The target is a PIR superfamily protein from Erwinia, possibly a single domain of it.

Target sequence: MQNDDSKRCLNISPVKEVSACLHSSEMEKKREYNNAYTAFIKNINLNKKDFINYDDVINGISKAKEFYDGYIRNECFAFASQLIKDSPAYQGIYSQCMINFYRQRIDFYKTYDFE

Starting nanobody, numbered sequentially along the chain: QVQLVESGGGLVQAGGSLRLSCTASGRIRRIFLMAWFRQAPGKEREFLATVLVAFNLTYYMDSVKGRFTISRDKGKNTVYLQMDSLKPEDTAVYYCTAADALDDEVNYWGQGTQVTVSS

Predicted starting complex, target first:
Amino acid sequence: MQNDDSKRCLNISPVKEVSACLHSSEMEKKREYNNAYTAFIKNINLNKKDFINYDDVINGISKAKEFYDGYIRNECFAFASQLIKDSPAYQGIYSQCMINFYRQRIDFYKTYDFE
Amino acid sequence: QVQLVESGGGLVQAGGSLRLSCTASGRIRRIFLMAWFRQAPGKEREFLATVLVAFNLTYYMDSVKGRFTISRDKGKNTVYLQMDSLKPEDTAVYYCTAADALDDEVNYWGQGTQVTVSS
Repeated sequence: MQNDDSKRCLNISPVKEVSACLHSSEMEKKREYNNAYTAFIKNINLNKKDFINYDDVINGISKAKEFYDGYIRNECFAFASQLIKDSPAYQGIYSQCMINFYRQRIDFYKTYDFE
Repeated sequence: QVQLVESGGGLVQAGGSLRLSCTASGRIRRIFLMAWFRQAPGKEREFLATVLVAFNLTYYMDSVKGRFTISRDKGKNTVYLQMDSLKPEDTAVYYCTAADALDDEVNYWGQGTQVTVSS
């Protein structure tokens, strides 16, 4: 169950306003996600000498982000496509879907410990 | 078009519990939000709780958080309001609403169900 800032959007009516709020929440969460990724990479780079296979670690993490970004865009597109494309409800559902995936990956970047 | 039918209202003693139900009929996959409101005599309509149907994501106003729980039955397009620790101040007509996913200008409202909490 979501306990995130996006829940605040749900006391807003009509659908267009809820969806706009969800979109704003998505953009904020996307920023947090990219920052978490950047911080994750920086920590690895600061401890470069502690990695036996530094190049493989960095390449793998970078490629994993690329695939994750593509994966979530397509998953959320498919989920939202149960609605009329580009309608307010479509956009709100897409945004909340993206928020859920960003939060999940942020948690991974912030809690994963190589050492 | 969506039709909402509420049930489960009644008379209950303070401290008691009630479970309200709201069933949406019609084009079920088009509901974006379902929510509960209440209105006591002489007062403005009060928003209580909502669920974003696609994700079962819920939100509560502080006045009912911890006492009321909104939930839904995915297969039946029914939303519930479990009301615990009821107080005389909860006495009101309770309304179920649904926001149309296809027309953001149209909200559907039920007829309301009376809840009376005696001291």

All structures and changes in binding described here are computed predictions, not measurements.

Introduced into the starting binder, methionine in place of Leu102 and threonine in place of Asn107 are a predicted improvement for binding. Both sit in CDR3. Methionine keeps the leucine's hydrophobic contact with the target's Ile84, while threonine gives up a hydrogen bond to the target's Ser13 and finds no lasting partner. These contacts do not explain the gain. The pair is carried forward as the incumbent, the best design so far.

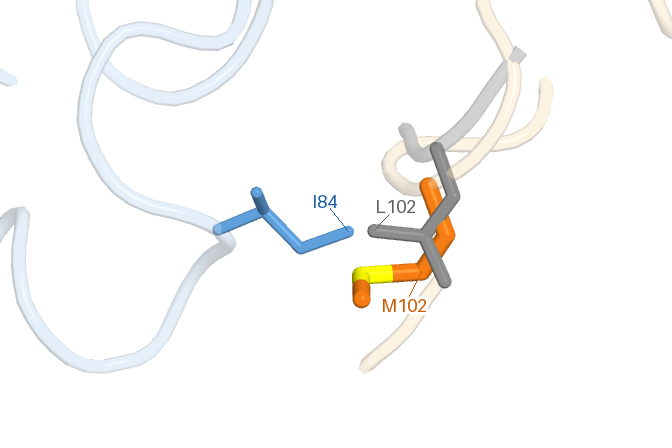
Methionine in place of Leu102 beside target Ile84, with the old side chain gray, the new one orange and target residues blue. Throughout, dashed lines are the polar contacts of just the one model drawn; a bond that most other predictions lack is treated as absent in the text.

Glutamate in place of CDR3's Asp100: a worse binder, by prediction. Either acid only grazes the target's Val15, so the contacts offer no reason why the longer one should cost anything. The aspartate stays.

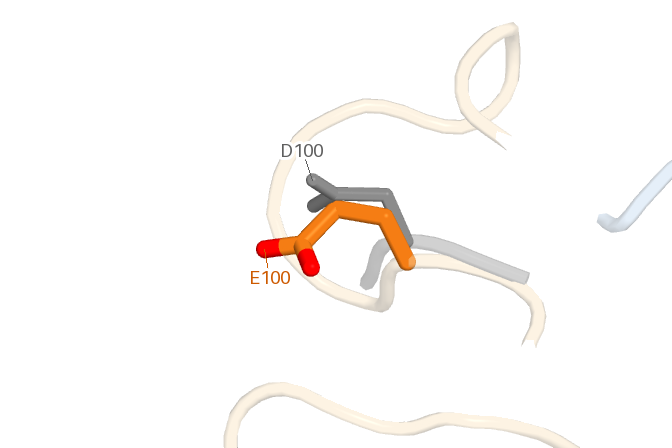
Glutamate in place of Asp100, with no target residue near enough to draw.

When leucine in place of Phe32 and isoleucine in place of Asp104 enter the incumbent, predicted binding declines sharply. Phe32, in CDR1, lies against a hydrophobic cluster of target residues: Val15, Val18, Ala89 and Ile93. Asp104, in CDR3, rests on the target's Val15, Lys16 and Pro88. The variant has no reliable placement on the target, and this round cannot divide the blame.

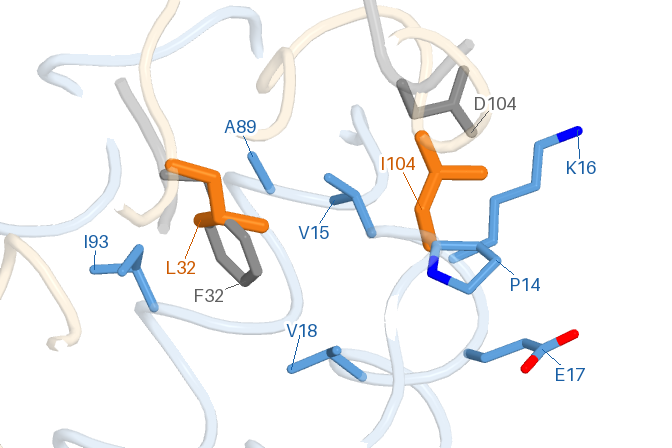
Leucine in place of Phe32 and isoleucine in place of Asp104, laid onto the earlier pose near target Val15, Lys16, Val18 and Ile93.

After the substitution of leucine in place of Phe55, glutamine in place of Leu57 and leucine in place of Ala99, the binder is expected to hold the target more tightly than the incumbent does. In CDR2, Leu55 keeps the ring's contacts with target Phe79, Ile93, Gln96 and Cys97, while Gln57 trades packing on target Lys7 and Leu10 for a hydrogen bond to target Asn100. In CDR3, Leu99 covers target Ser13, Pro14 and Val15, where alanine only brushed Val15.

The pose also shifts. The binder's Leu52 and Ala54 leave target Leu10 and Phe79, respectively, for Ile93, and the Ala54 backbone hydrogen-bonds to target Gln82. The binder's Tyr59 loses target Asn11. All three substitutions are kept, with the credit shared.

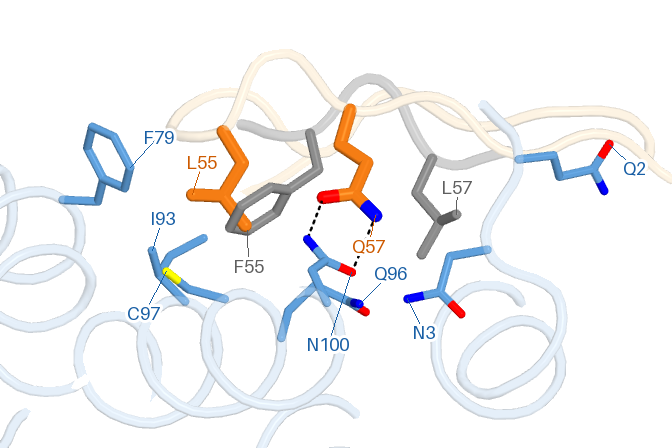
Leucine in place of Phe55 and glutamine in place of Leu57, near target Phe79, Ile93, Gln96, Cys97 and Asn100.

In this new incumbent, leucine in place of Tyr59 and arginine in place of Leu99 are a large predicted setback for binding. At 59, in CDR2, leucine touches target Gln2 and Leu10 but cannot make the tyrosine's hydrogen bond to Gln96. Arg99 exchanges packing for hydrogen bonds to the target backbone at Ser13 and Val15. The binder's Arg30 also loses target Leu83, and Asp104 loses its packing on target Val15 and its backbone bond with Lys16. The new polar contacts apparently do not repay these losses.

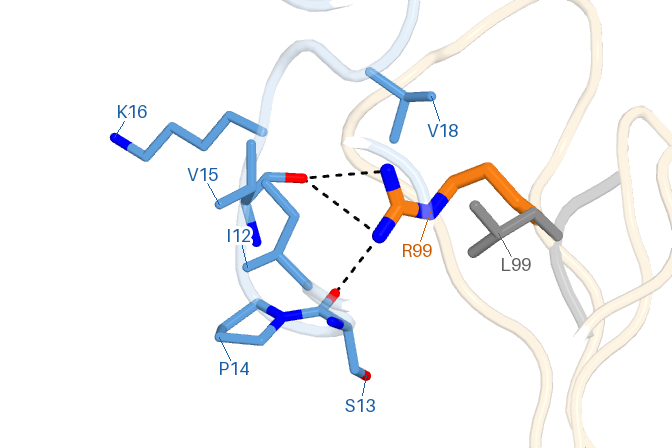
Arginine in place of Leu99, near target Ser13, Pro14 and Val15.

Leucine in place of Phe32, on its own: a far worse binder in the prediction, with no dependable pose. This substitution could therefore account for the third round's loss by itself. Leucine is still hydrophobic, so the target's Val15, Val18, Ala89 and Ile93 probably need the breadth of the flat ring.

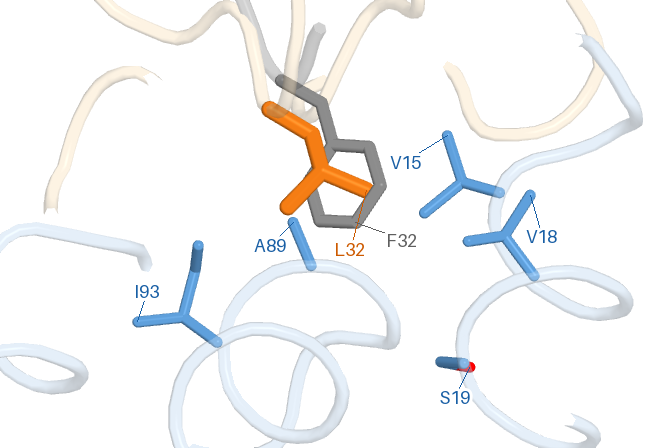
Leucine in place of Phe32, among target Val15, Val18, Ala89 and Ile93.

With tyrosine in place of Asp104, modelled binding to the target declines. Tyrosine preserves the backbone hydrogen bonds with target Val15 and Lys16 and the packing on Val15 and Pro88, and even adds packing on Lys16. However, the binder's neighboring Glu105 loses its salt bridge to that lysine. The charge pair seems to be worth more than the extra bulk, and Asp104 remains.

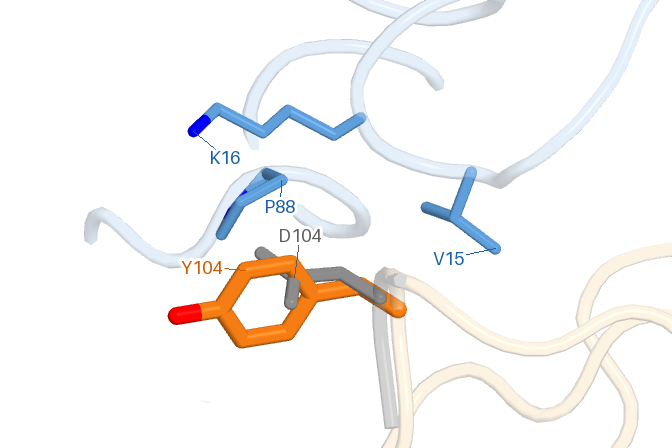
Tyrosine in place of Asp104, near target Val15, Lys16 and Pro88.

After aspartate is put in place of CDR1's Leu33, the binder is predicted to hold on far more loosely than the incumbent, and it cannot be placed with confidence. Leu33 makes only glancing contact with the target's Leu10, so lost packing explains little. A charge in these hydrophobic surroundings may be costly, or the leucine may support the binder's own loop.

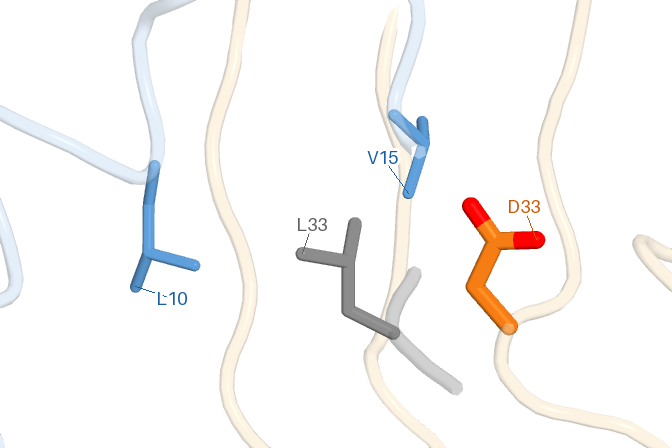
Aspartate in place of Leu33, near target Leu10 and Val15.

Introduced together, asparagine in place of Gln57, lysine in place of Tyr59 and isoleucine in place of Leu99 are a severe setback for computed binding. No trustworthy pose emerges. A shorter amide might miss target Asn100, lysine removes the ring that lay on target Leu10, and isoleucine branches earlier than the leucine fitted against target Ser13 to Val15. Any of these could be responsible.

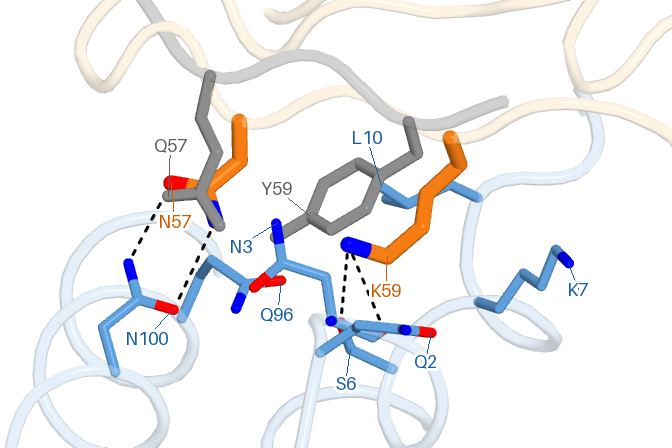
Lysine in place of Tyr59 and asparagine in place of Gln57, near target Lys7, Leu10, Gln96 and Asn100.

Phenylalanine in place of Leu99: a much worse binder, as modelled, again without a convincing pose. The ring is probably too large or rigid for the space beside the target's Ser13, Pro14 and Val15.

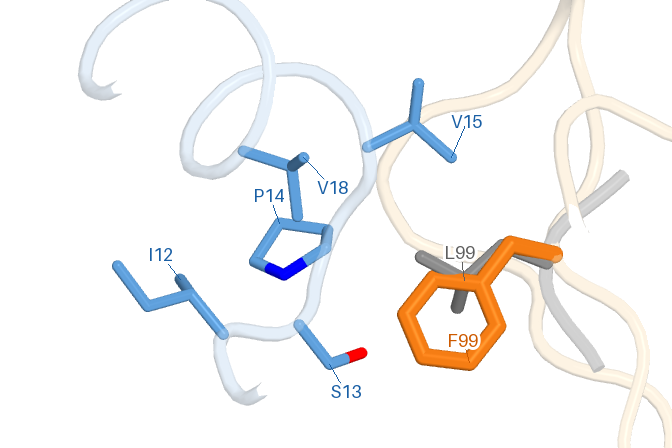
Phenylalanine in place of Leu99, near target Ser13, Pro14 and Val15.

When the incumbent takes methionine in place of Phe32 and valine in place of Ala54, predicted binding falls steeply and the pose becomes uncertain. Methionine, like leucine, lacks a ring for the target's hydrophobic cluster. Valine adds a branch where alanine packs on target Ile93 and bonds through its backbone to Gln82, but its effect cannot be separated.

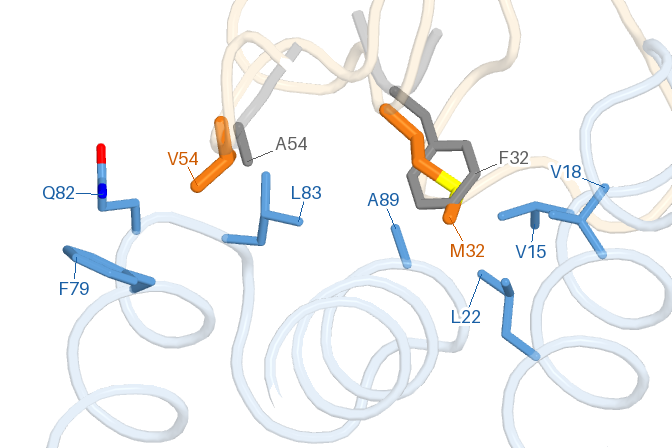
Methionine in place of Phe32 and valine in place of Ala54, near target Val18, Phe79, Gln82 and Ala89.

With alanine back in place of Leu99, the binder is expected to grip the target more loosely than the incumbent does. Packing across target Ser13, Pro14 and Val15 shrinks to a brush with Val15, and the binder's Thr107 loses the packing it had acquired on Ser13. This reversal isolates Leu99 as a contributor and suggests that its medium size suits the site.

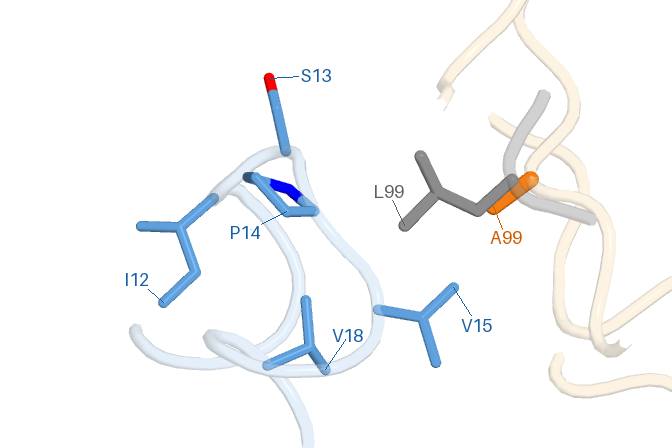
Alanine in place of Leu99, near target Ser13, Pro14 and Val15.

Leucine in place of Gln57 and glycine in place of Leu99 together are a predicted setback for binding. Leu57 cannot hydrogen-bond to target Asn100, Gly99 scarcely reaches target Val15, and the binder's Thr107 loses its hydrogen bond to target Ser13. New packing by the binder's Leu52 and Tyr59, on target Leu10 and Gln96 respectively, does not compensate. Since shrinking residue 99 is already unfavorable, the value of Gln57 remains open.

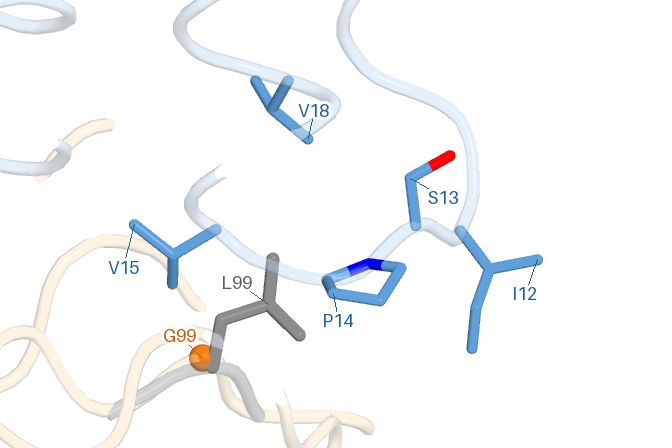
Glycine in place of Leu99, near target Ser13, Pro14 and Val15.

Glutamine in place of Ala54: a better binder, by prediction. It keeps the backbone hydrogen bond to target Gln82 and the contact with Ile93, and its longer side chain also packs on Gln82 and Leu83. The binder's Gln57 gains packing on target Gln96, and Ala101 on target Leu83, although Tyr59 lets go of target Leu10 and Gln96. A flexible side chain with a polar tip plausibly suits this partly polar loop. This variant becomes the incumbent.

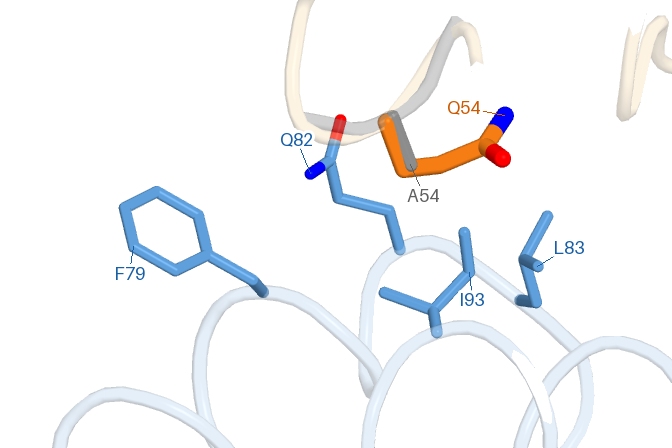
Glutamine in place of Ala54, near target Gln82, Leu83 and Ile93.

When leucine in place of Phe32 is combined with valine in place of Leu52, computed binding drops heavily, leaving no credible pose. Valine may be too short to span target Leu10, Ile93 and Gln96 as Leu52 does. Leucine at 32 has already been very costly alone, however, so little is learned about position 52.

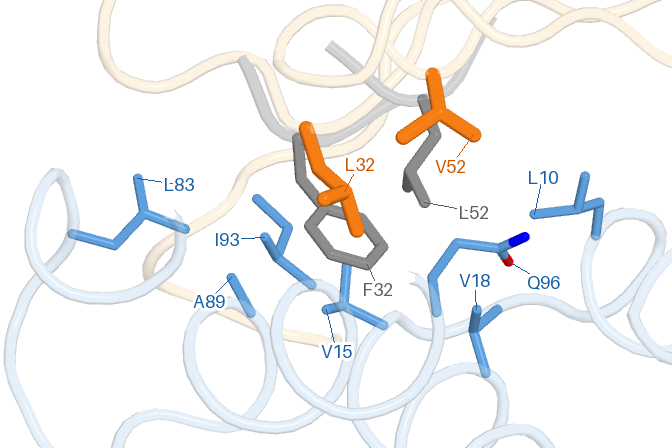
Leucine in place of Phe32 and valine in place of Leu52, near target Leu10, Val18, Ile93 and Gln96.

After asparagine goes in place of Tyr59 and isoleucine in place of Asp100, the binder is predicted to hold on much more loosely than the incumbent. Asn59 touches target Leu10 instead of Lys7, and Ile100 stays as marginal to target Val15 as the aspartate was. Elsewhere, the binder's Arg30 loses its hydrogen bond to the target's Gln82 backbone, and Leu99 slips off target Ser13 and Pro14. The disturbance spreads beyond the substituted sites, and neither substitution is kept.

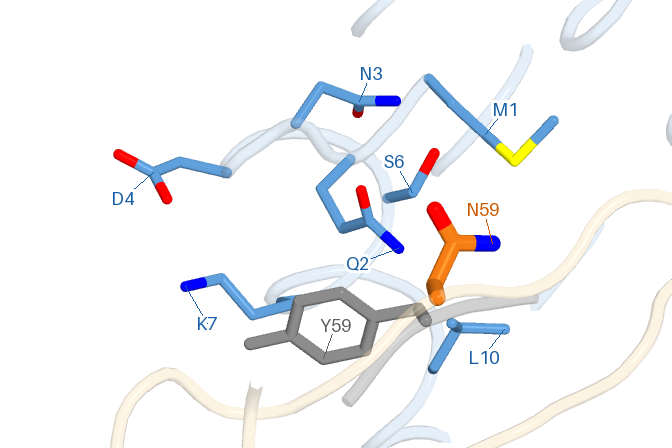
Asparagine in place of Tyr59, near target Lys7 and Leu10.

The best design overall comes from round fourteen and carries Gln54, Leu55, Gln57, Leu99, Met102 and Thr107. It is predicted to bind far better than the starting nanobody, with moderate confidence in the modelled interface.

Final sequence: QVQLVESGGGLVQAGGSLRLSCTASGRIRRIFLMAWFRQAPGKEREFLATVLVQLNQTYYMDSVKGRFTISRDKGKNTVYLQMDSLKPEDTAVYYCTALDAMDDEVTYWGQGTQVTVSS

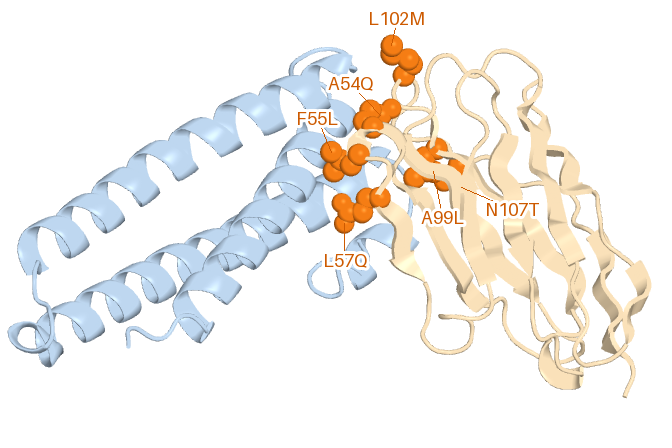
The final complex, with the target pale blue, the binder pale orange and side chains that differ from the start as orange spheres.

The predictions favor a hydrophobic center with polar contacts around it. The binder's Phe32 covers target Val15, Val18, Ala89 and Ile93, while Leu52 and Leu55 extend that packing to Leu10, Phe79, Gln96 and Cys97. Position 99 does best with leucine against target Ser13 to Val15, and position 54 with glutamine reaching target Gln82 and Leu83. At the edge, the binder's Asp104 and Glu105 hold target Lys16 through backbone bonding and a salt bridge. Gln57 bonds to target Asn100, Thr107 bonds to Ser13 and Met102 packs on Ile84, though none of these three was tested alone.

The predictions argue against removing the ring at 32, putting an acid at 33, using a tiny or aromatic side chain at 99, or placing tyrosine at 104. Tyr59 and Asp100 are also best retained despite their modest contacts: every variant replacing either fares worse, although Tyr59 was only ever changed alongside other residues.